# Tuning a minibinder against a DUF5678 protein

Our target is a bacterial DUF5678 domain-containing protein.

Here is its sequence: MEALQLQKYDEWLAEHLDELVTKYPGKVVAIHEDEVVIVSDHESEVYRQIRERGLEPMPLVFRVPREEDLQSILRSDS

And here is the minibinder we start from, our first template: SEEEEEEERIYFQAYLWLKMAIRRLAKYVLKKAGIPPSKENIEEVMEIIWRLFPSKVARAFERLLRYFKEEEEEEEAAQ

The predicted pose of the binder on its target:
Amino acid sequence: MEALQLQKYDEWLAEHLDELVTKYPGKVVAIHEDEVVIVSDHESEVYRQIRERGLEPMPLVFRVPREEDLQSILRSDS
Amino acid sequence: SEEEEEEERIYFQAYLWLKMAIRRLAKYVLKKAGIPPSKENIEEVMEIIWRLFPSKVARAFERLLRYFKEEEEEEEAAQ
């Protein structure tokens, strides 16, 4: 994944995090051209659909954290 | 290779979750301080967190890498 593409996705995710956590907690999503186009419990199914539909450029495939995931990441004892 | 692509996906997922967690902490800090959580204010606090707690951030990242490696293994076993 190229650096410019990573920056674009990072900015999009920052703006839409709350919506994703609300709508798709724990789901794997594919984001293509600033839209959620695939939702599944399984990452492999998401990639299968990307290939089947011939989506280009390659969508961002991302597992959406649950609220509890976000709250626990920095609170671990260490 | 397929193994390299898997490692890149795992790294990227862990990075995204880490940034999201730091963003949520930044929002919380601003709320407690009574400061409006504008995009600029949130990003400024996120930068402060990165700089002041690098060991805690690094350890959280390591845990996320392990989490996503285990998730990938479970998904492969389910197929």

Every structure here, and every gain, loss or tie, is a computed estimate rather than a measurement.

## 1. L18R and R59K

L18R with R59K is expected to weaken binding greatly. Binder Leu18, in helix 1, only grazes the target's Ile73 and Leu74. The variant docks differently, with Arg18 brushing target Leu60 and Val61 instead. Position 59, in helix 3, has no lasting contact either way, so the contacts explain little. We keep the template.

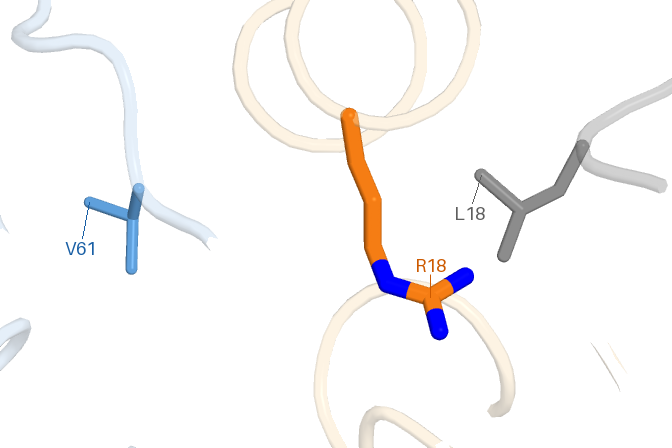
L18R near target Val61, with the old binder laid onto the new pose, the old side chain gray, the new one orange and the target blue. Dashes in these pictures mark polar contacts in a single prediction; a bond that most other predictions lack is treated as absent in the text.

## 2. E8R and M20Q

After E8R and M20Q, both in helix 1, the modelled interface is plausibly more stable. Binder Met20 rests against target Leu13, Leu17, Phe62 and Pro65. Gln20 keeps the two leucines and hydrogen-bonds to both the backbone and side chain of target Asp10. Arg8 reaches target Glu2, where Glu8 has no regular partner. The hydrogen bonds may be what helps, but we cannot divide the credit. This variant becomes the template.

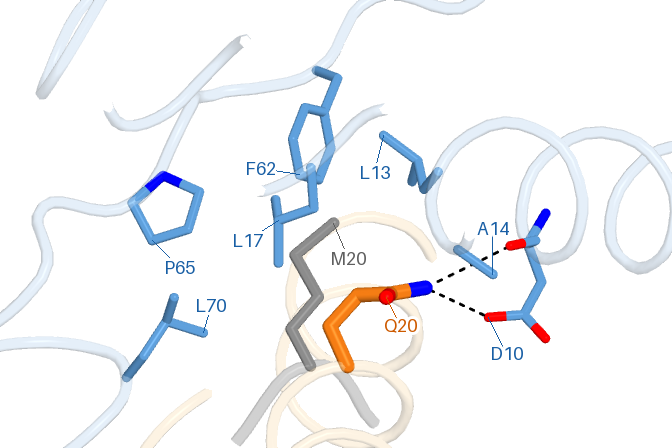
M20Q among target Asp10, Leu13, Leu17, Phe62 and Pro65.

## 3. F61R

Predicted binding strength for the F61R variant seems far lower than for the template. Neither side chain at this helix 3 position holds on to the target. Yet the binder shifts, and its Leu16 and Gln20 each lose a contact with target Asp10. Perhaps Phe61 supports the binder's own fold, a job that a charged residue does poorly.

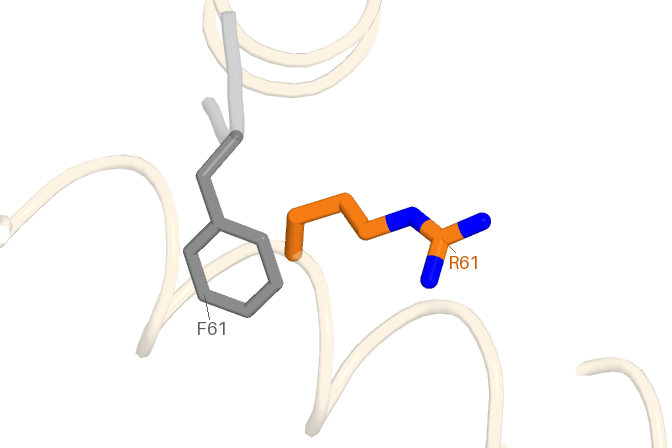
F61R, with the old binder laid onto the new pose and no target residue near enough to draw.

## 4. L16N and R24K

If we apply L16N and R24K, binding is predicted to drop steeply. In helix 1, Leu16 nestles among target Leu6, Tyr9, Asp10, Leu13 and Phe62, while Asn16 retains only Phe62. Lys24 keeps the arginine's contacts with target Glu67 and Leu70 but misses its salt bridge to Asp18. A polar amide probably suits the largely hydrophobic patch around position 16 badly, though both changes may contribute.

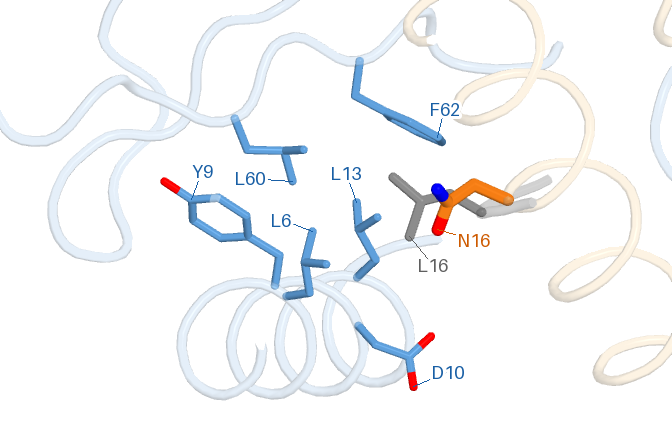
L16N beside target Leu6, Tyr9, Asp10, Leu13 and Phe62.

## 5. K19R and A21Y

For K19R with A21Y, the affinity prediction comes back sharply down. In the template's helix 1, Lys19 forms a salt bridge with target Asp10, and Ala21 lies against target Ile73 and Leu74. The variant cannot be placed reliably, so we have no new contacts to read. Tyrosine may be too bulky where alanine fits, but that is a guess.

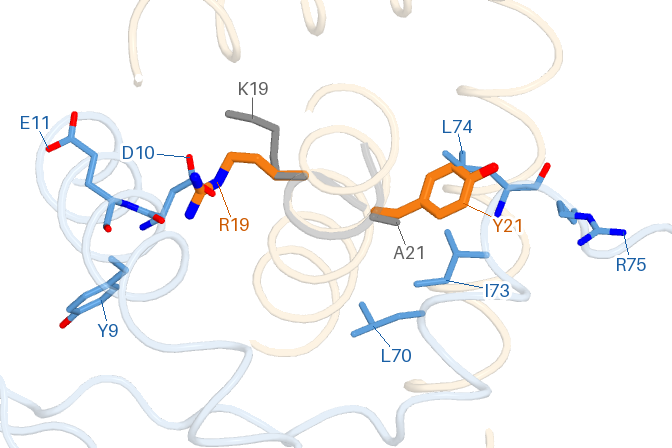
A21Y and K19R, laid onto the earlier design's pose, near target Asp10, Ile73 and Leu74.

## 6. Q13N and E75Y

Basically, Q13N with E75Y pushes predicted binding downward. Gln13, in helix 1, hydrogen-bonds to the target backbone at Val61 and Arg63 and leans on Phe62. Asn13, one carbon shorter, keeps only the Arg63 bond. In helix 3, Tyr75 still bonds to target Ser44 and now touches His42, but loses the glutamate's bonds to the backbone of Glu43 and Ser44. Lost backbone bonds at either site could explain the decline.

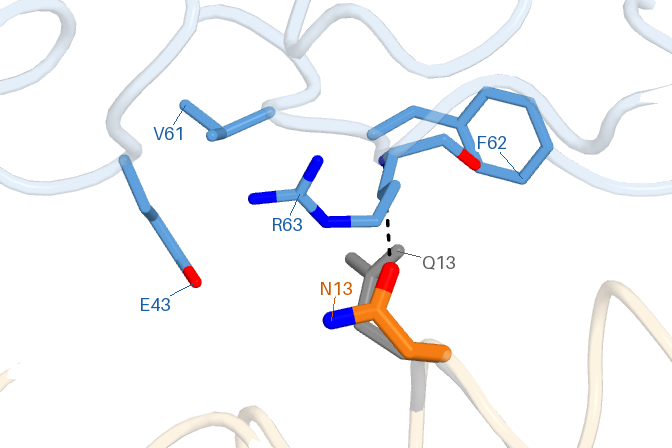
Q13N alongside target Val61, Phe62 and Arg63.

## 7. Q20L and R24K

Q20L with R24K is expected to weaken binding. Binder Leu20 covers target Leu13, Ala14, Leu17 and Phe62, but cannot make the glutamine's hydrogen bonds to Asp10. This time binder Lys24 keeps none of the arginine's contacts. The extra hydrophobic contact apparently does not pay for what the two positions give up.

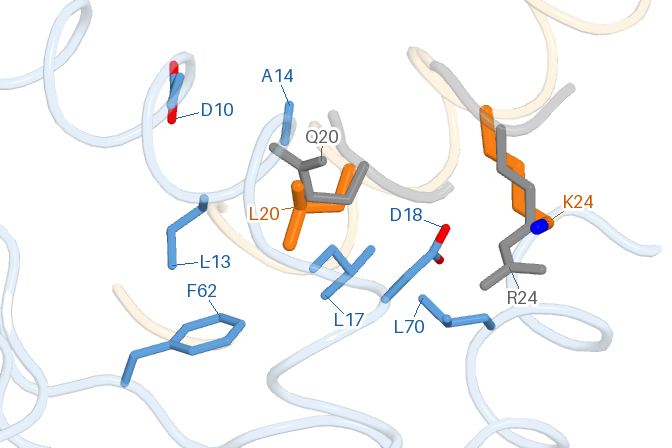
Q20L and R24K with target Asp10, Leu13, Leu17, Asp18 and Leu70.

## 8. L18V and R23E

With L18V and R23E, both in helix 1, the modelled interface is plausibly much less stable. The template's Arg23 pairs with target Asp10 and touches Ala14, while its Leu18 hardly meets the target. No dependable binding arrangement emerges for the variant. Glutamate could repel Asp10, and valine, a poorer helix former, could disturb the binder itself; we cannot separate the two.

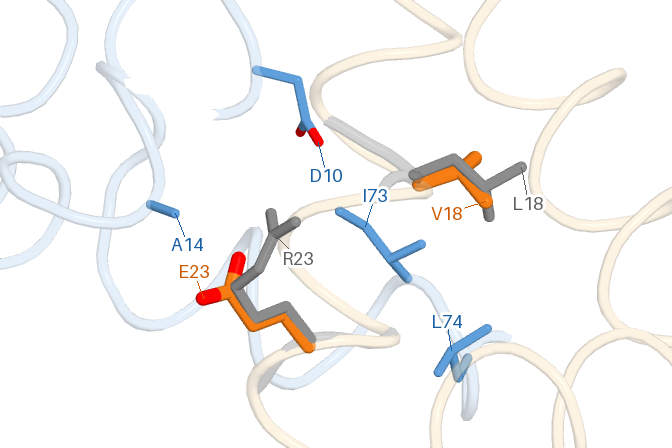
R23E and L18V, laid onto the earlier design's pose, near target Asp10, Ala14, Ile73 and Leu74.

## 9. R24E

Computed binding strength for the R24E variant seems lower than for the template. Binder Arg24 makes salt bridges to target Asp18 and Glu67 and rests on Leu70. Glu24 loses all of that and puts a negative charge near Asp18. Because this change comes alone, we can reasonably infer that this acidic spot prefers a positive partner.

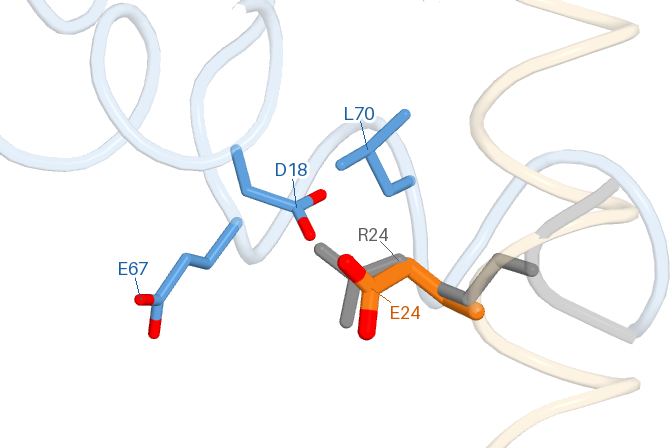
R24E with target Asp18, Glu67 and Leu70.

## 10. S55E and E72A

If we make S55E and E72A in helix 3, predicted binding stays about flat. Binder position 55 has no consistent target contact before or after. Ala72 removes a negative charge near target Glu43 and makes no contact of its own. That repulsion may be minor, or the changes may offset each other. The template stays as it is.

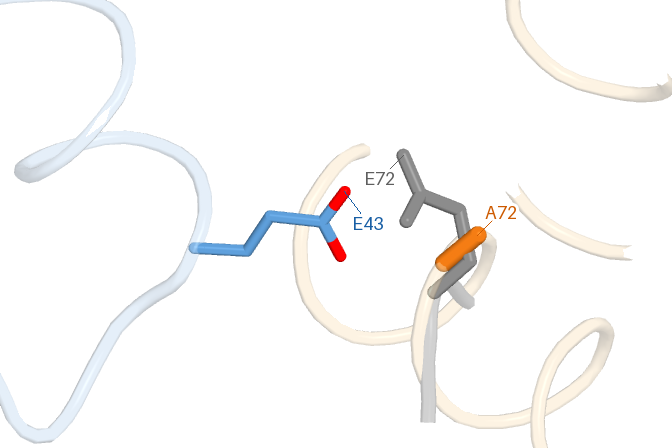
E72A near target Glu43.

## 11. K19H and Q20V

Check K19H with Q20V, and the computed affinity reads lower. Binder His19 offers target Asp10 a hydrogen bond in place of the lysine's salt bridge. Val20 touches only target Leu17, losing Leu13 and the bonds to Asp10. Both changes loosen the hold on the same aspartate, which is a likely reason for the result.

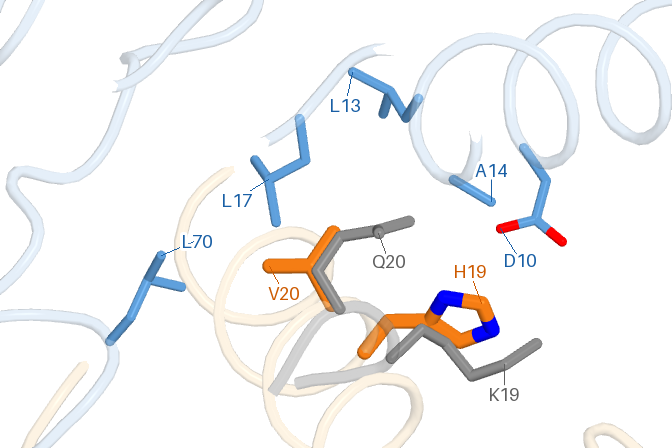
Q20V and K19H near target Asp10, Leu13 and Leu17.

## 12. F12Q

Put simply, F12Q pushes predicted binding upward. In helix 1, Phe12 lies against target Glu2 and Leu6, and Gln12 lies against Leu6 and Tyr9. Elsewhere, binder Glu75 gains target His42, while binder Arg8 and Leu16 let go of target Glu2 and Leu6, respectively. A flexible polar side chain may fit better here than a ring, though these contacts give no clear reason. We carry F12Q forward into the template.

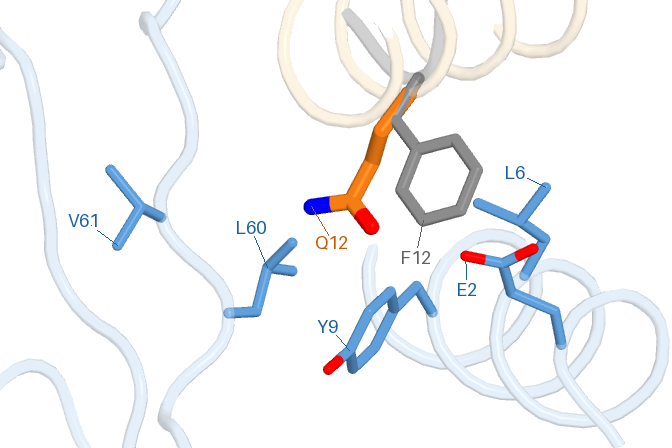
F12Q with target Glu2, Leu6 and Tyr9.

## 13. R63N and E71V

R63N with E71V, both in helix 3, is expected to weaken binding severely. Take care here, because both chains have an Arg63. The binder's hydrogen-bonds to the backbone of target Ile73, and the target's forms a salt bridge with binder Glu71. The variant sits differently, with Asn63 at target Glu43, Ser44 and Tyr47 and Val71 without a regular partner. Either lost interaction might matter.

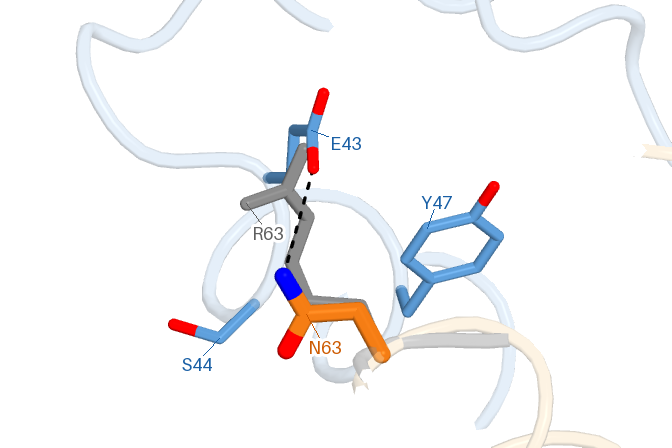
R63N near target Glu43, Ser44 and Tyr47, with the old binder laid onto the new pose.

## 14. R63N

After R63N alone, the predicted interface is plausibly far less stable. Again the binder docks differently, with Asn63 hydrogen-bonding to target Glu43 and touching Tyr47. So this change is enough to do the damage, even with binder Glu71 intact. Asparagine may be too short to reach the backbone of target Ile73 as arginine does.

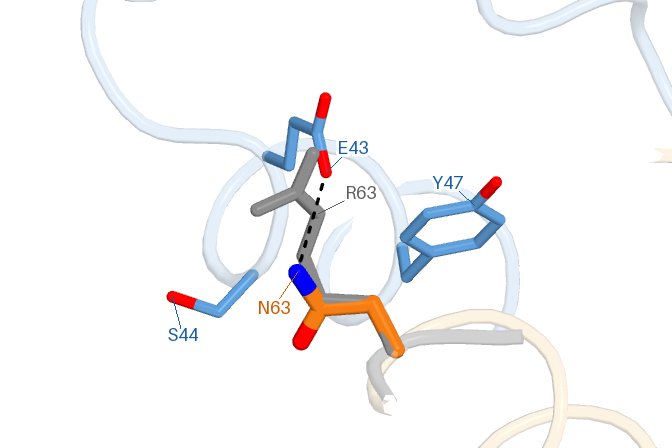
R63N beside target Glu43, Ser44 and Tyr47, with the old binder superimposed on the new pose.

## 15. L18E

Modelled binding strength for the L18E variant seems much lower than for the template. Binder Leu18 just skims target Ile73 and Leu74. In a rearranged complex, Glu18 hydrogen-bonds to target Tyr47 and sits near the like charge of target Glu43. Arginine, valine and glutamate here all accompany large losses, although only glutamate is tested alone. Leucine may help hold the binder's helices together.

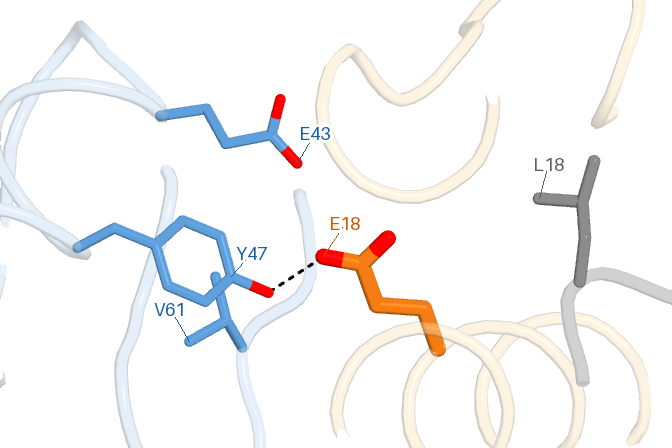
L18E near target Glu43, Tyr47 and Val61, with the old binder laid onto the new pose.

## 16. W17Y

If we introduce W17Y in helix 1, predicted binding falls a long way. Trp17 spans target Phe62, Arg63, Pro65, Asp69 and Ile73, and hydrogen-bonds to the backbone of that Arg63. Tyr17 keeps the bond but no longer presses against Arg63 or Asp69. The binder slides, and its Ile22 and Lys56 lose target Leu74. The breadth of the indole ring seems to matter beyond its hydrogen bond.

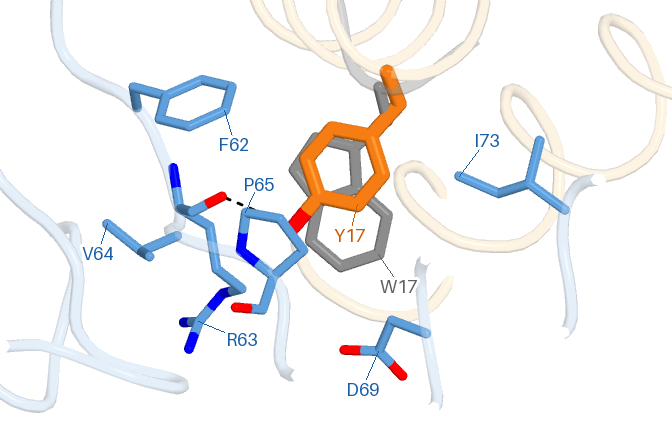
W17Y among target Phe62, Arg63, Pro65, Asp69 and Ile73.

## 17. Q13F

For Q13F, the affinity prediction points down. Binder Phe13 makes contact with target Glu43, Val61 and Phe62, but its ring cannot replace the glutamine's bonds to the backbone of Val61 and Arg63. Together with the asparagine variant, this suggests that the position needs both an amide and enough reach.

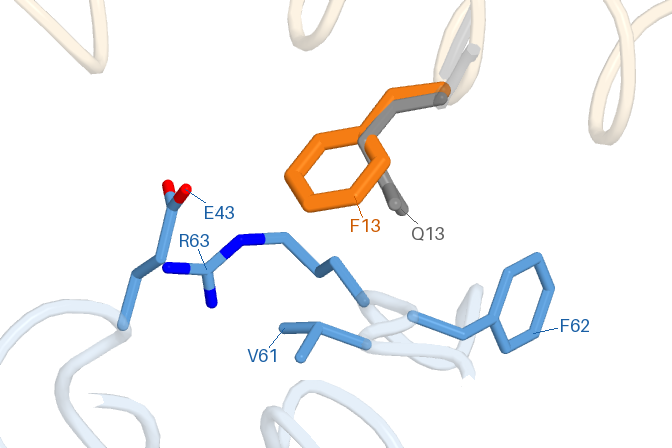
Q13F beside target Glu43, Val61, Phe62 and Arg63.

## 18. R24P

Basically, R24P pushes computed binding steeply downward. Binder Pro24 gives up target Asp18, Glu67 and Leu70. Nearby, binder Gln20 loses its bond to the backbone of target Asp10, and Leu25 loses target Leu74. Proline probably distorts helix 1 as well as removing the charge, which would explain why the losses spread.

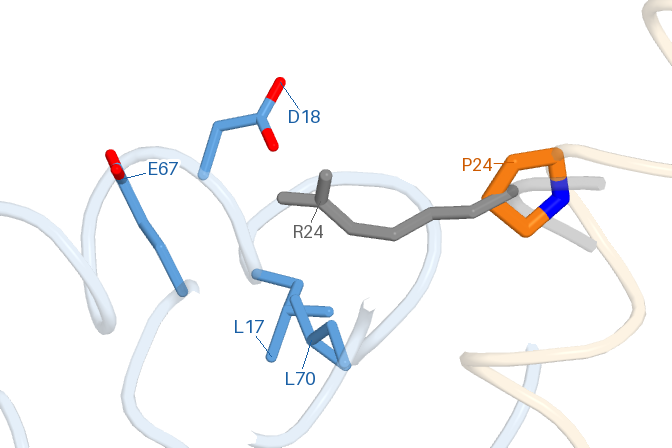
R24P with target Leu17, Asp18, Glu67 and Leu70.

## What this target wants

The best design overall is variant 12, which carries E8R, F12Q and M20Q and is predicted to bind far better than the starting design.

Here is its sequence: SEEEEEERRIYQQAYLWLKQAIRRLAKYVLKKAGIPPSKENIEEVMEIIWRLFPSKVARAFERLLRYFKEEEEEEEAAQ

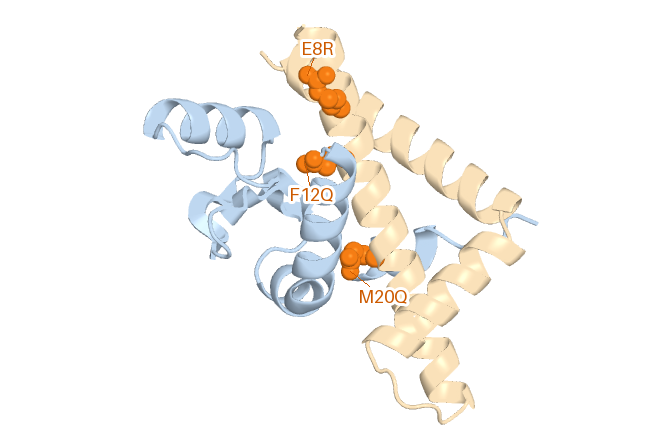
The whole final complex, with the target pale blue, the binder pale orange and the side chains that differ from the start as orange spheres.

The predictions favor an interface carried mainly by the binder's helix 1. They favor tryptophan at 17, spread across target Phe62, Pro65 and Ile73, and glutamine at 13, bonding to the backbone of the target's strand. Glutamine is preferred to phenylalanine at 12. On the evidence of paired changes, they also favor hydrophobic leucine at 16, small alanine at 21 and glutamine at 20, which combines packing with hydrogen bonds to target Asp10.

Around that core, the predictions favor long, positive side chains: binder Lys19 and Arg23 facing target Asp10, Arg24 between target Asp18 and Glu67, and Arg63 reaching from helix 3 to the backbone of target Ile73. Of these, only positions 24 and 63 are tested alone.

What they disfavor is negative charge against the target's acidic patch, shorter side chains where backbone bonds need reach, and proline within helix 1. They also disfavor charge at binder Leu18 and Phe61, so a hydrophobic residue that scarcely meets the target may still be worth keeping.